A binder to a protein surface of strands and loops has to solve two chemical problems together. It must cover nonpolar side chains closely enough to displace water, and it must offer partners to the polar and charged groups that lose their water along the way. Ribonuclease Z (Rnz) from Nitrososphaerota presented such a surface to a nanobody of 125 residues. Everything said here about structures and binding came from computed predictions, and none of it was measured.

The target sequence was: MQQGEEVVIENKSIKPSEVMGPNIPGKKIGVSGDTRPTKKLEVFFKNCDYLVFDSTYLDELKEKAIQTLHSTAKEAAVFAKNANVSNLILTHFSARYKDEKVLLDEAKTVHNSVIAANDQLKIDIV

The starting nanobody was: QVQLQESGGGLVQPGGSLRLSCAASGLTSSILLMGWFRQAPGKEREFVAMILWNGSNTDYADSVKGRFTISRDNGKNTVYLQMDSLKPEDTAVYYCAAISYYRSPDYGGKLYLSWGQGTQVTVSS

The two are predicted to dock like this:
Amino acid sequence: MQQGEEVVIENKSIKPSEVMGPNIPGKKIGVSGDTRPTKKLEVFFKNCDYLVFDSTYLDELKEKAIQTLHSTAKEAAVFAKNANVSNLILTHFSARYKDEKVLLDEAKTVHNSVIAANDQLKIDIV
Amino acid sequence: QVQLQESGGGLVQPGGSLRLSCAASGLTSSILLMGWFRQAPGKEREFVAMILWNGSNTDYADSVKGRFTISRDNGKNTVYLQMDSLKPEDTAVYYCAAISYYRSPDYGGKLYLSWGQGTQVTVSS
């Protein structure tokens, strides 16, 4: 068993695409970081049992997601479907949304197993 | 960091039941999911069951489906593994694990894996 070591995300140029979560026996878990969905990422995260993925905006604000190098809830769900991800975990919600349910509902139109991470539990680790 | 403390292991006859508990402390607000793994002598540590932080999404290894139930105490950072219809093949050290997720201004996110010390379960006639 490869024990999952702490995965250090060193800078923004590395963060969007190439970080896998800790290696957990019998399960593949990934975390995208703040990113746009790409085909390269789909290959990297293929067949994850759990994937934490950027879902900053609803798809109605897709242009803003592109400009800020983030993703929409629909884009995250399409990504998860294309990569054959079993459970999609949405994160990094824009503060404009009071209730992350709207992001969950959008993603669920595309992917059948979607949950939200609790962004209010973010802790600055110094 | 997250610290994990297992309890509830012991010796039980085949067909019996045990309930394992895992209490989390420390940075528990960062926990994304918790689970149970086991390691029998001479074998690799293997997945048993996993529950997401919201408490409603669970996953089980095929070998334990229908016999084991993972659950979470909503008011406490404690996860349980109810183990019914135990077989000698379930004999192992059972480890609690937690995966924490948190973000920083400089990074998109970071996952951390924490393990408990393990609790022995022995199923013997």

Residues are numbered sequentially along each chain, without an antibody numbering scheme. In the starting model, all three of the nanobody's binding loops (CDR1, CDR2 and CDR3) touched the target, as did part of its framework. In each round a script made mutations in the parent, meaning the best design up to that point, and the variant was compared with it.

In the first round, variant S30->M/N54->M was predicted to be strongly affinity-lowering. The binder's S30, in CDR1, had made no lasting contact, and N54, in CDR2, had only grazed target I115. Two small polar residues became longer and greasier, but the variant could not be placed reliably on the target, so the cause remained unclear. The parent was kept.

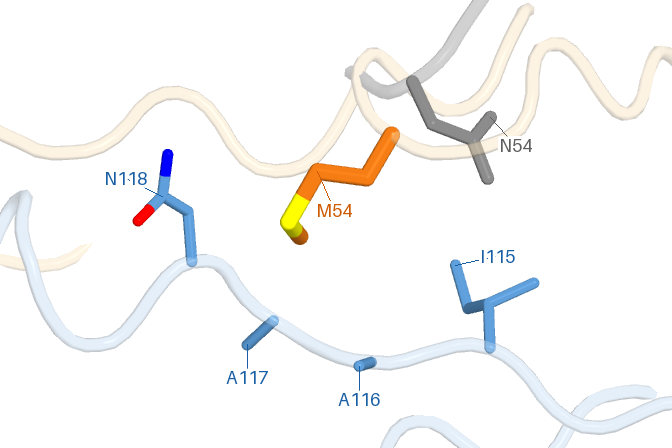
N54->M laid onto the parent's pose near target I115, A116, A117 and N118, with the old side chain gray, the new one orange and target residues blue. Dashes in these pictures mark polar contacts in a single prediction; the description keeps to bonds found in a majority of the models.

With M34->A/S56->G/Y112->S, predicted binding held about steady. These positions, one in each binding loop, had no persistent contact with the target before or after. Trimming side chains that faced no partner apparently cost little and gained little, and the mutations were not retained.

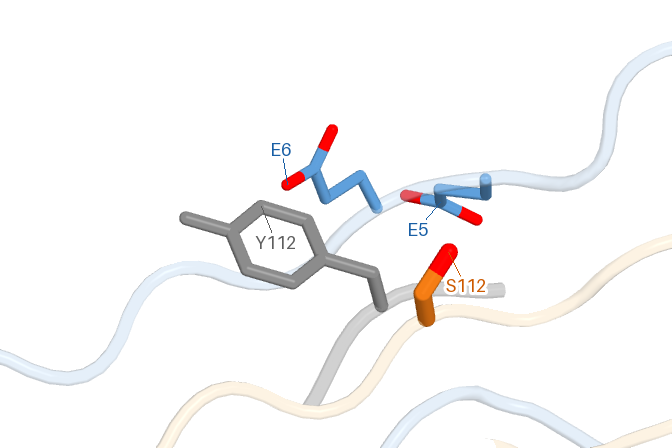
Y112->S, shown with target E5 and E6.

Introducing S29->G/P105->D/L111->E lowered predicted binding. In CDR3, the binder's L111 had rested against target G21, P22 and V31. Glutamate kept only V31, and the nanobody adopted a different pose. A carboxylate is costly to strip of water on a nonpolar patch, which made it a plausible cause. The other positions had been marginal: binder residue 29 traded a faint touch on target I123 for one on K122, and residue 105 lost its brush with target D124. The parent stayed.

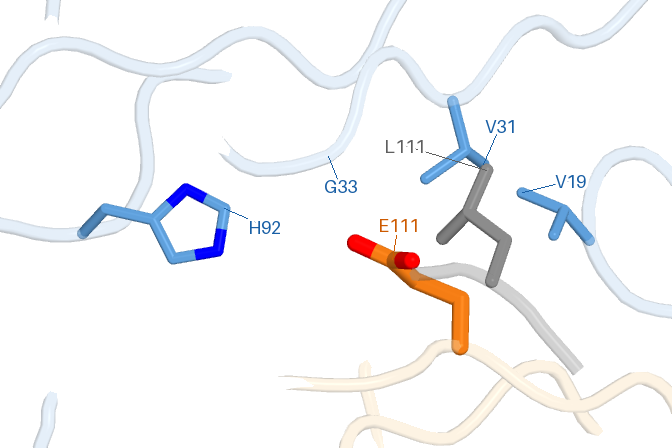
L111->E with target V19, V31, G33 and H92, the old binder laid onto the new pose.

The predicted effect of M50->S/Y102->G was weaker binding. The binder's M50, in CDR2, had lain against target Y50, and serine replaced that packing with a hydrogen bond. The pose shifted, bringing binder I99 against target I29, while binder position 102 had no steady contact in either form. The result suggested that a hydrogen bond was poor compensation for covering the tyrosine ring, although glycine might also have loosened CDR3. Neither mutation was kept.

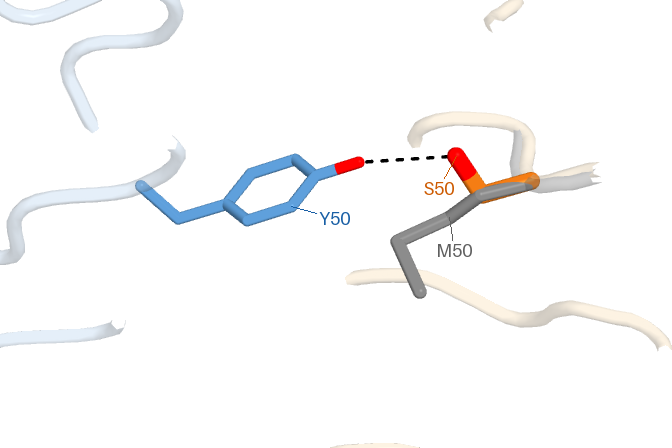
M50->S beside target Y50, the old binder laid onto the new pose.

The computed outcome of S29->G/R103->L was a less stable complex, and the variant was dropped. In CDR3, the binder's R103 had formed a salt bridge with target D34 and had both packed against and hydrogen-bonded to target H92. Leucine could supply neither the charge nor the hydrogen bond, a larger apparent sacrifice than binder S29's light touch on target I123. No dependable pose emerged to test that reading.

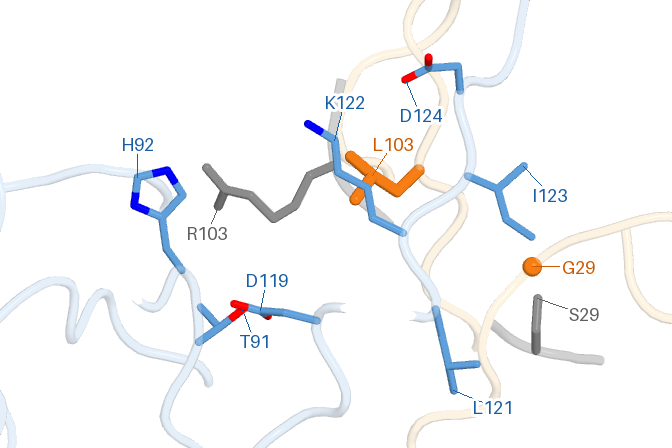
R103->L and S29->G laid onto the parent's pose, near target T91, H92, D119 and L121 through D124.

For predicted binding, M34->A/L52->M/Y112->P was beneficial, and this variant became the parent. The binder's L52, in CDR2, had packed against target Y50 and I115. Methionine, longer and unbranched, kept both and also reached target N87, while binder I99 gained contact with target P22. Positions 34 and 112 still made no steady contact. The added reach might have helped, but so might proline's stiffening of CDR3.

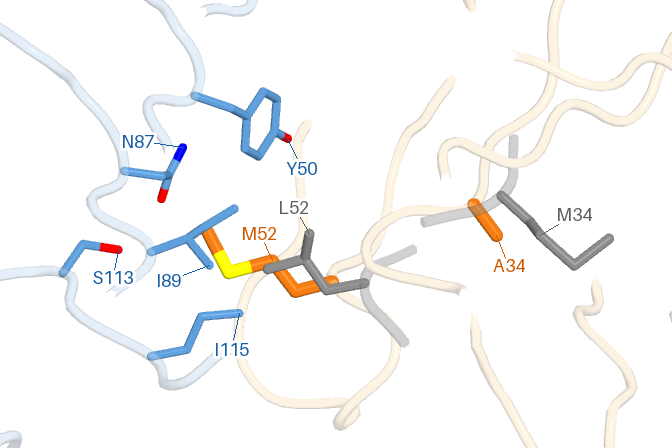
L52->M and M34->A, with target Y50, N87, I89, S113 and I115.

Variant L33->F/N54->Y was predicted to be strongly affinity-lowering, despite making new contacts. In CDR1, phenylalanine extended binder residue 33 from target Y50 to I29 and I89, and tyrosine at 54 turned a graze of target N118 into packing. Binder M50 and L111 also reached target I29. However, binder L32 lost target A117, M52 lost target Y50, and N57 lost its hydrogen bond to target S113. The rings seemed to have displaced their neighbours from a close fit, and the variant was set aside.

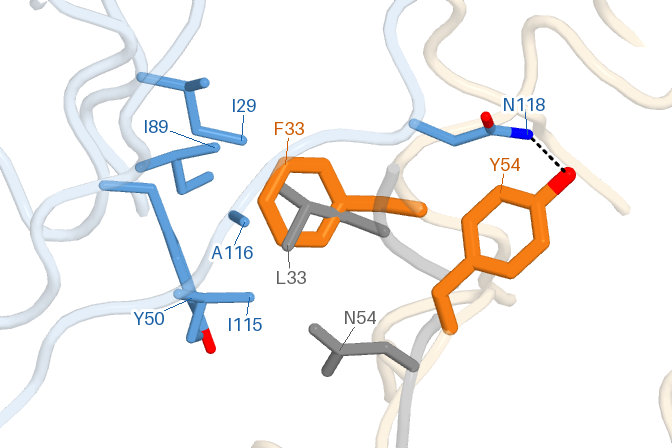
L33->F and N54->Y, with target I29, Y50, I89, I115, A116 and N118.

With Y107->G/L111->V, modelled binding was essentially unchanged. The binder's Y107 had only brushed target E18, and glycine gave that up. At binder position 111, leucine had covered target G21, V31 and V52, whereas valine covered P22 and V31, and binder I99 picked up target I29. A smaller hydrocarbon appeared tolerable in this combination, but the parent remained.

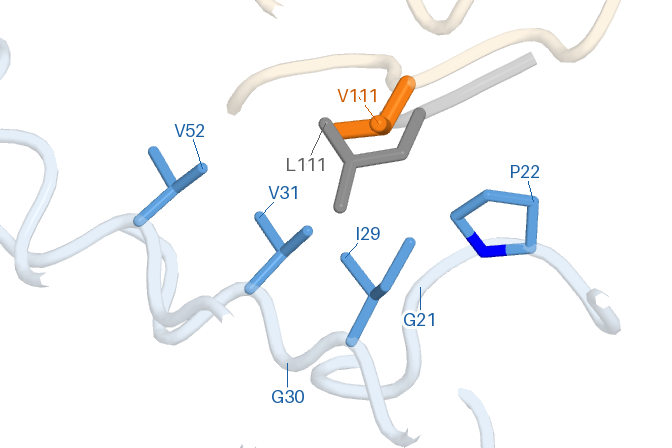
L111->V, with target G21, P22, I29, G30, V31 and V52.

Introducing M52->L/S56->G raised predicted binding, and both mutations were carried forward. The restored leucine at binder position 52 held target Y50 and N87 and met I89 in place of I115, while binder L32 lost target A117. Position 56 had no lasting contact either way, though glycine might have eased the CDR2 turn. The contacts did not clearly explain the gain or establish leucine as superior to methionine.

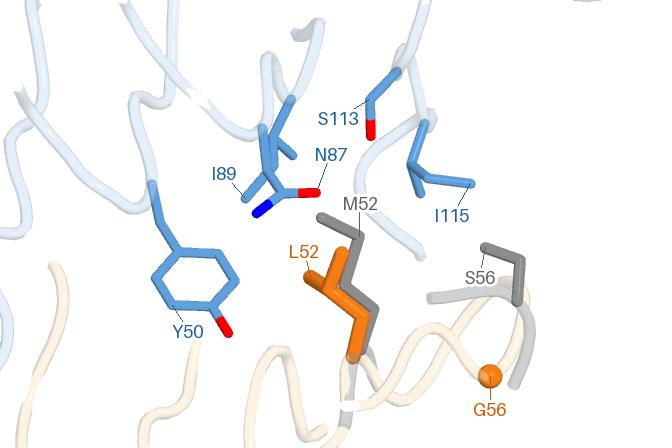
M52->L and S56->G, with target Y50, N87, I89, S113 and I115.

The computed effect of G55->I/I99->G was much weaker binding. The binder's G55 had lain just within reach of target I115, and I99, in CDR3, had packed against target P22. Isoleucine at 55 could have strained a turn suited to glycine, while glycine at 99 removed a nonpolar side chain from the interface. With no trustworthy pose, both explanations stayed conjectural, and the parent was retained.

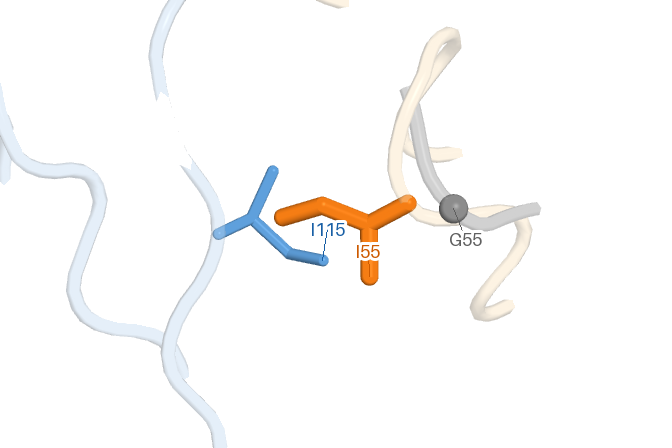
G55->I laid onto the parent's pose beside target I115.

The predicted outcome of L33->V/L52->W/W53->T was a greatly destabilized complex. The binder's L33 had covered target I29 and Y50, and L52 had fitted against target Y50, N87 and I89, whereas W53 had no steady partner. Valine might have fallen short and tryptophan might have been too broad, or removing W53 might have unsettled the loop. The variant had no reliable placement and was discarded.

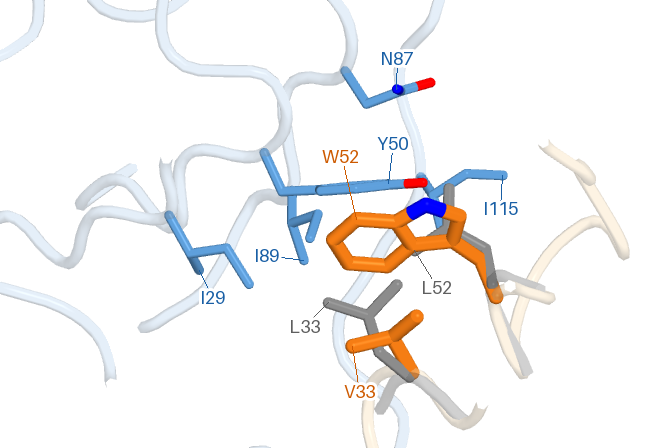
L52->W and L33->V laid onto the parent's pose, with target I29, Y50, N87, I89 and I115.

For predicted binding, Y101->F/G108->M/L111->Q was very harmful, and it too was discarded. In CDR3, the binder's Y101 had packed against target V52, T91 and A117 and hydrogen-bonded to T91. Phenylalanine lacked its hydroxyl, glutamine brought a polar amide where binder L111 had covered target P22, V31 and V52, and methionine added bulk where binder G108 had skimmed target D34. Any of these could have mattered, and no convincing pose was found.

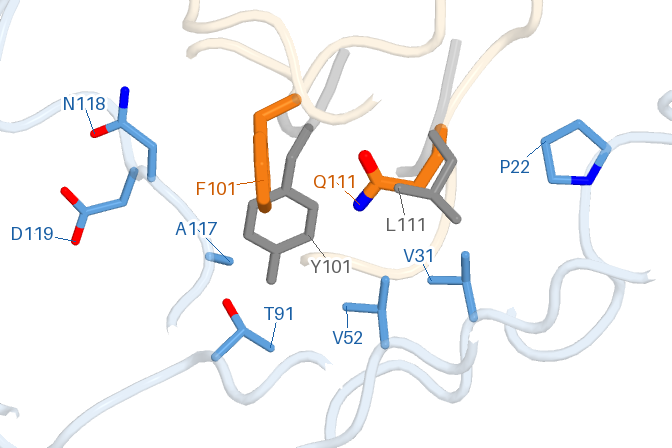
Y101->F and L111->Q, with target P22, V31, V52, T91, A117, N118 and D119.

Variant L52->M/G109->N was predicted to be affinity-enhancing and became the parent. In CDR3, the binder's G109 had only grazed target V31 and G33. Asparagine packed against V31 and hydrogen-bonded to the backbone of target S32. Methionine at binder position 52 exchanged target I89 for I115, and binder Y101 lost its packing on target V52 and T91. Since swaps in both directions at 52 had accompanied gains, the new backbone bond was an attractive explanation, though it was never tested alone.

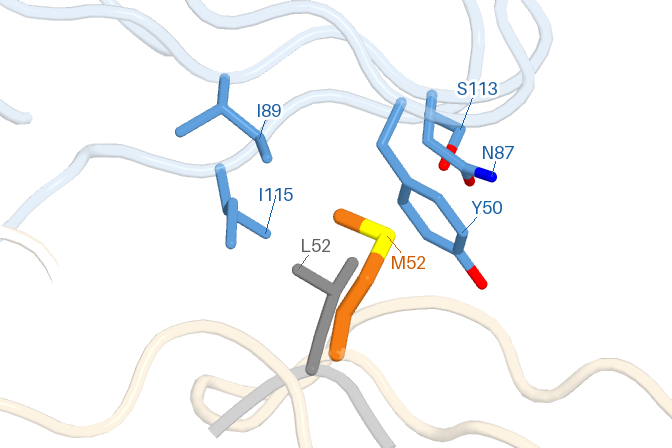
L52->M, with target Y50, N87, I89, S113 and I115.

With S100->T/Y107->N, predicted binding improved, and both mutations were adopted. Neither CDR3 position held a steady contact before or after, and binder N109 even lost its packing on target V31. The contacts therefore offered no explanation, leaving an effect on loop shape as one possibility.

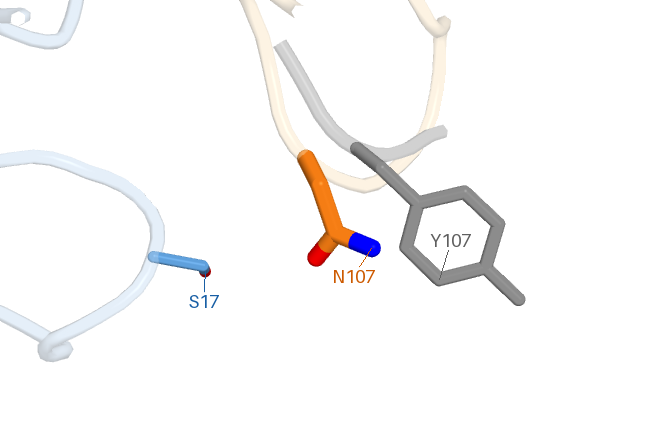
Y107->N, shown with target S17.

Introducing L32->G/M52->N/R103->H sharply lowered predicted binding, so the parent stood. Glycine abandoned the packing of binder L32 against target I89 and A117. Asparagine at 52 kept target I115 but lost Y50 and N87. Histidine at 103, shorter than arginine and mostly neutral, left target D34 and H92 for D119. The pose shifted, and a new contact between binder L113 and target I24 apparently could not offset these combined losses.

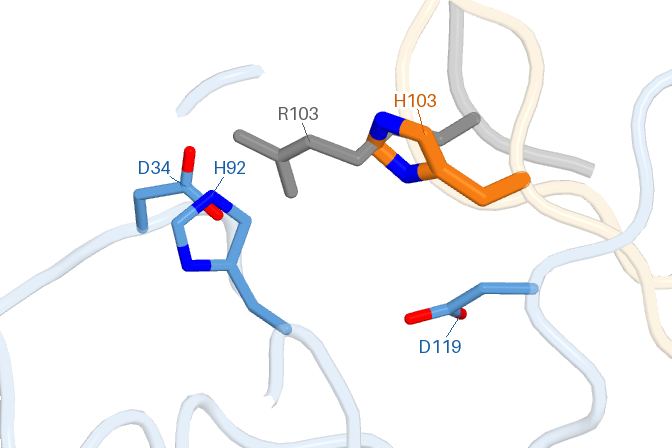
R103->H, with target D34, H92 and D119.

The expected effect of L32->I/Y101->T was far weaker binding. Isoleucine, branching closer to the backbone, only grazed target V52, I89, I115 and A117, where binder L32 had packed against I89 and A117. The binder's Y101 had hydrogen-bonded to target T91 and lain along A117, N118 and D119, but threonine merely brushed target A117 and L121. The pose moved, and binder N109 lost its bond to target S32. Similar chemistry seemed insufficient without the same shape and reach, and the variant was dropped.

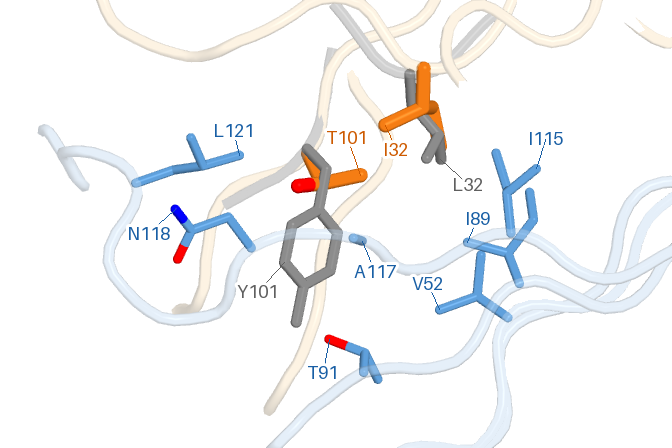
Y101->T and L32->I, with target V52, I89, T91, I115, A117, N118 and L121.

The computed outcome of N54->T/L111->I was a less stable complex, and the parent was kept. Isoleucine at binder position 111 retained target P22 and V31 but traded V52 for G21. Threonine at 54 still brushed target A116 but no longer I115. Because valine at 111 had earlier lost V52 without evident penalty, that loss alone was an unconvincing cause, and the change at 54 might have contributed.

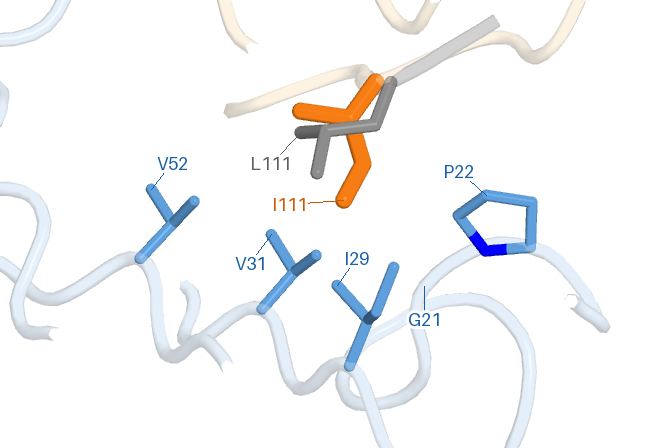
L111->I, with target G21, P22, I29, V31 and V52.

For predicted binding, S29->G/R103->D was very harmful. Aspartate at binder position 103 hydrogen-bonded to target H92, but it forfeited the salt bridge and brought a like charge toward target D34. Binder N109 moved its hydrogen bond from target S32 to H92, and residue 29 lost a faint contact with target L121. Charge reversal was the probable cause, with the caveat that every variant carrying S29->G had also fared badly. The parent remained.

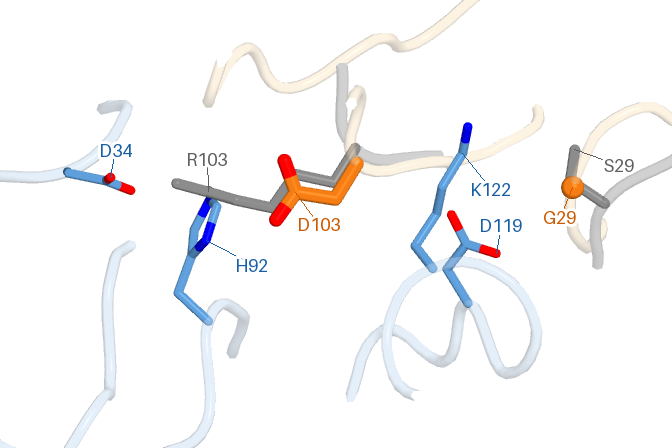
R103->D and S29->G, with target D34, H92, D119 and K122.

The best design overall was thus the one reached in round 14, which differed from the start by M34->A/L52->M/S56->G/S100->T/Y107->N/G109->N/Y112->P. It was predicted to bind far better than the starting nanobody, with a confidently modelled interface.

Its sequence was: QVQLQESGGGLVQPGGSLRLSCAASGLTSSILLAGWFRQAPGKEREFVAMIMWNGGNTDYADSVKGRFTISRDNGKNTVYLQMDSLKPEDTAVYYCAAITYYRSPDNGNKLPLSWGQGTQVTVSS

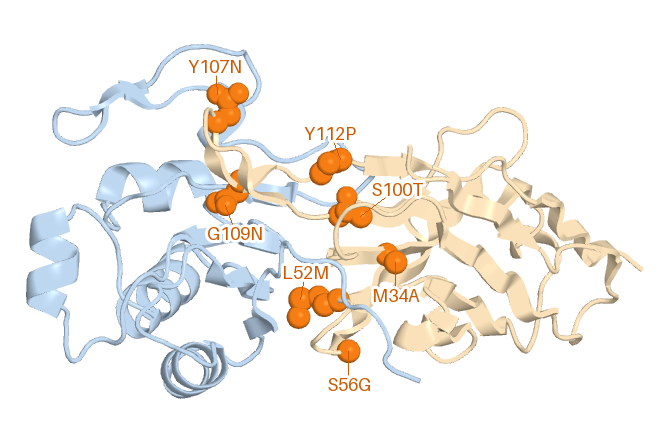
The whole final complex, with the target pale blue, the binder pale orange and the side chains that differ from the start as orange spheres.

What the predictions favored against this target was a closely fitted nonpolar surface supported by a few polar partners, although mutations always came in groups and single-position preferences remained inferences. On the binder, L33, M50 and either methionine or leucine at 52 covered target Y50, L32 met target I89 and A117, and a compact hydrocarbon at 111, leucine or possibly valine, covered target P22 and V31. Binder I99 and L113 also rested on target P22, while framework F37 and W115 covered target I24 and P25, a feature that was never varied.

The favored polar partners were an arginine at binder position 103 for target D34 and H92, a tyrosine at 101 long enough to hydrogen-bond to target T91, and an asparagine at 109 for the backbone of target S32. Binder N57 bonded to target S113, and binder D59 paired with target K27, despite lying near the like charge of target D49. The predictions argued against variants that replaced R103 or Y101, put polar side chains at 50, 52 or 111, shortened or reshaped L32, or crowded 33, 52 and 54 with aromatic rings. Extra contacts brought no predicted benefit when they came at the expense of the existing fit.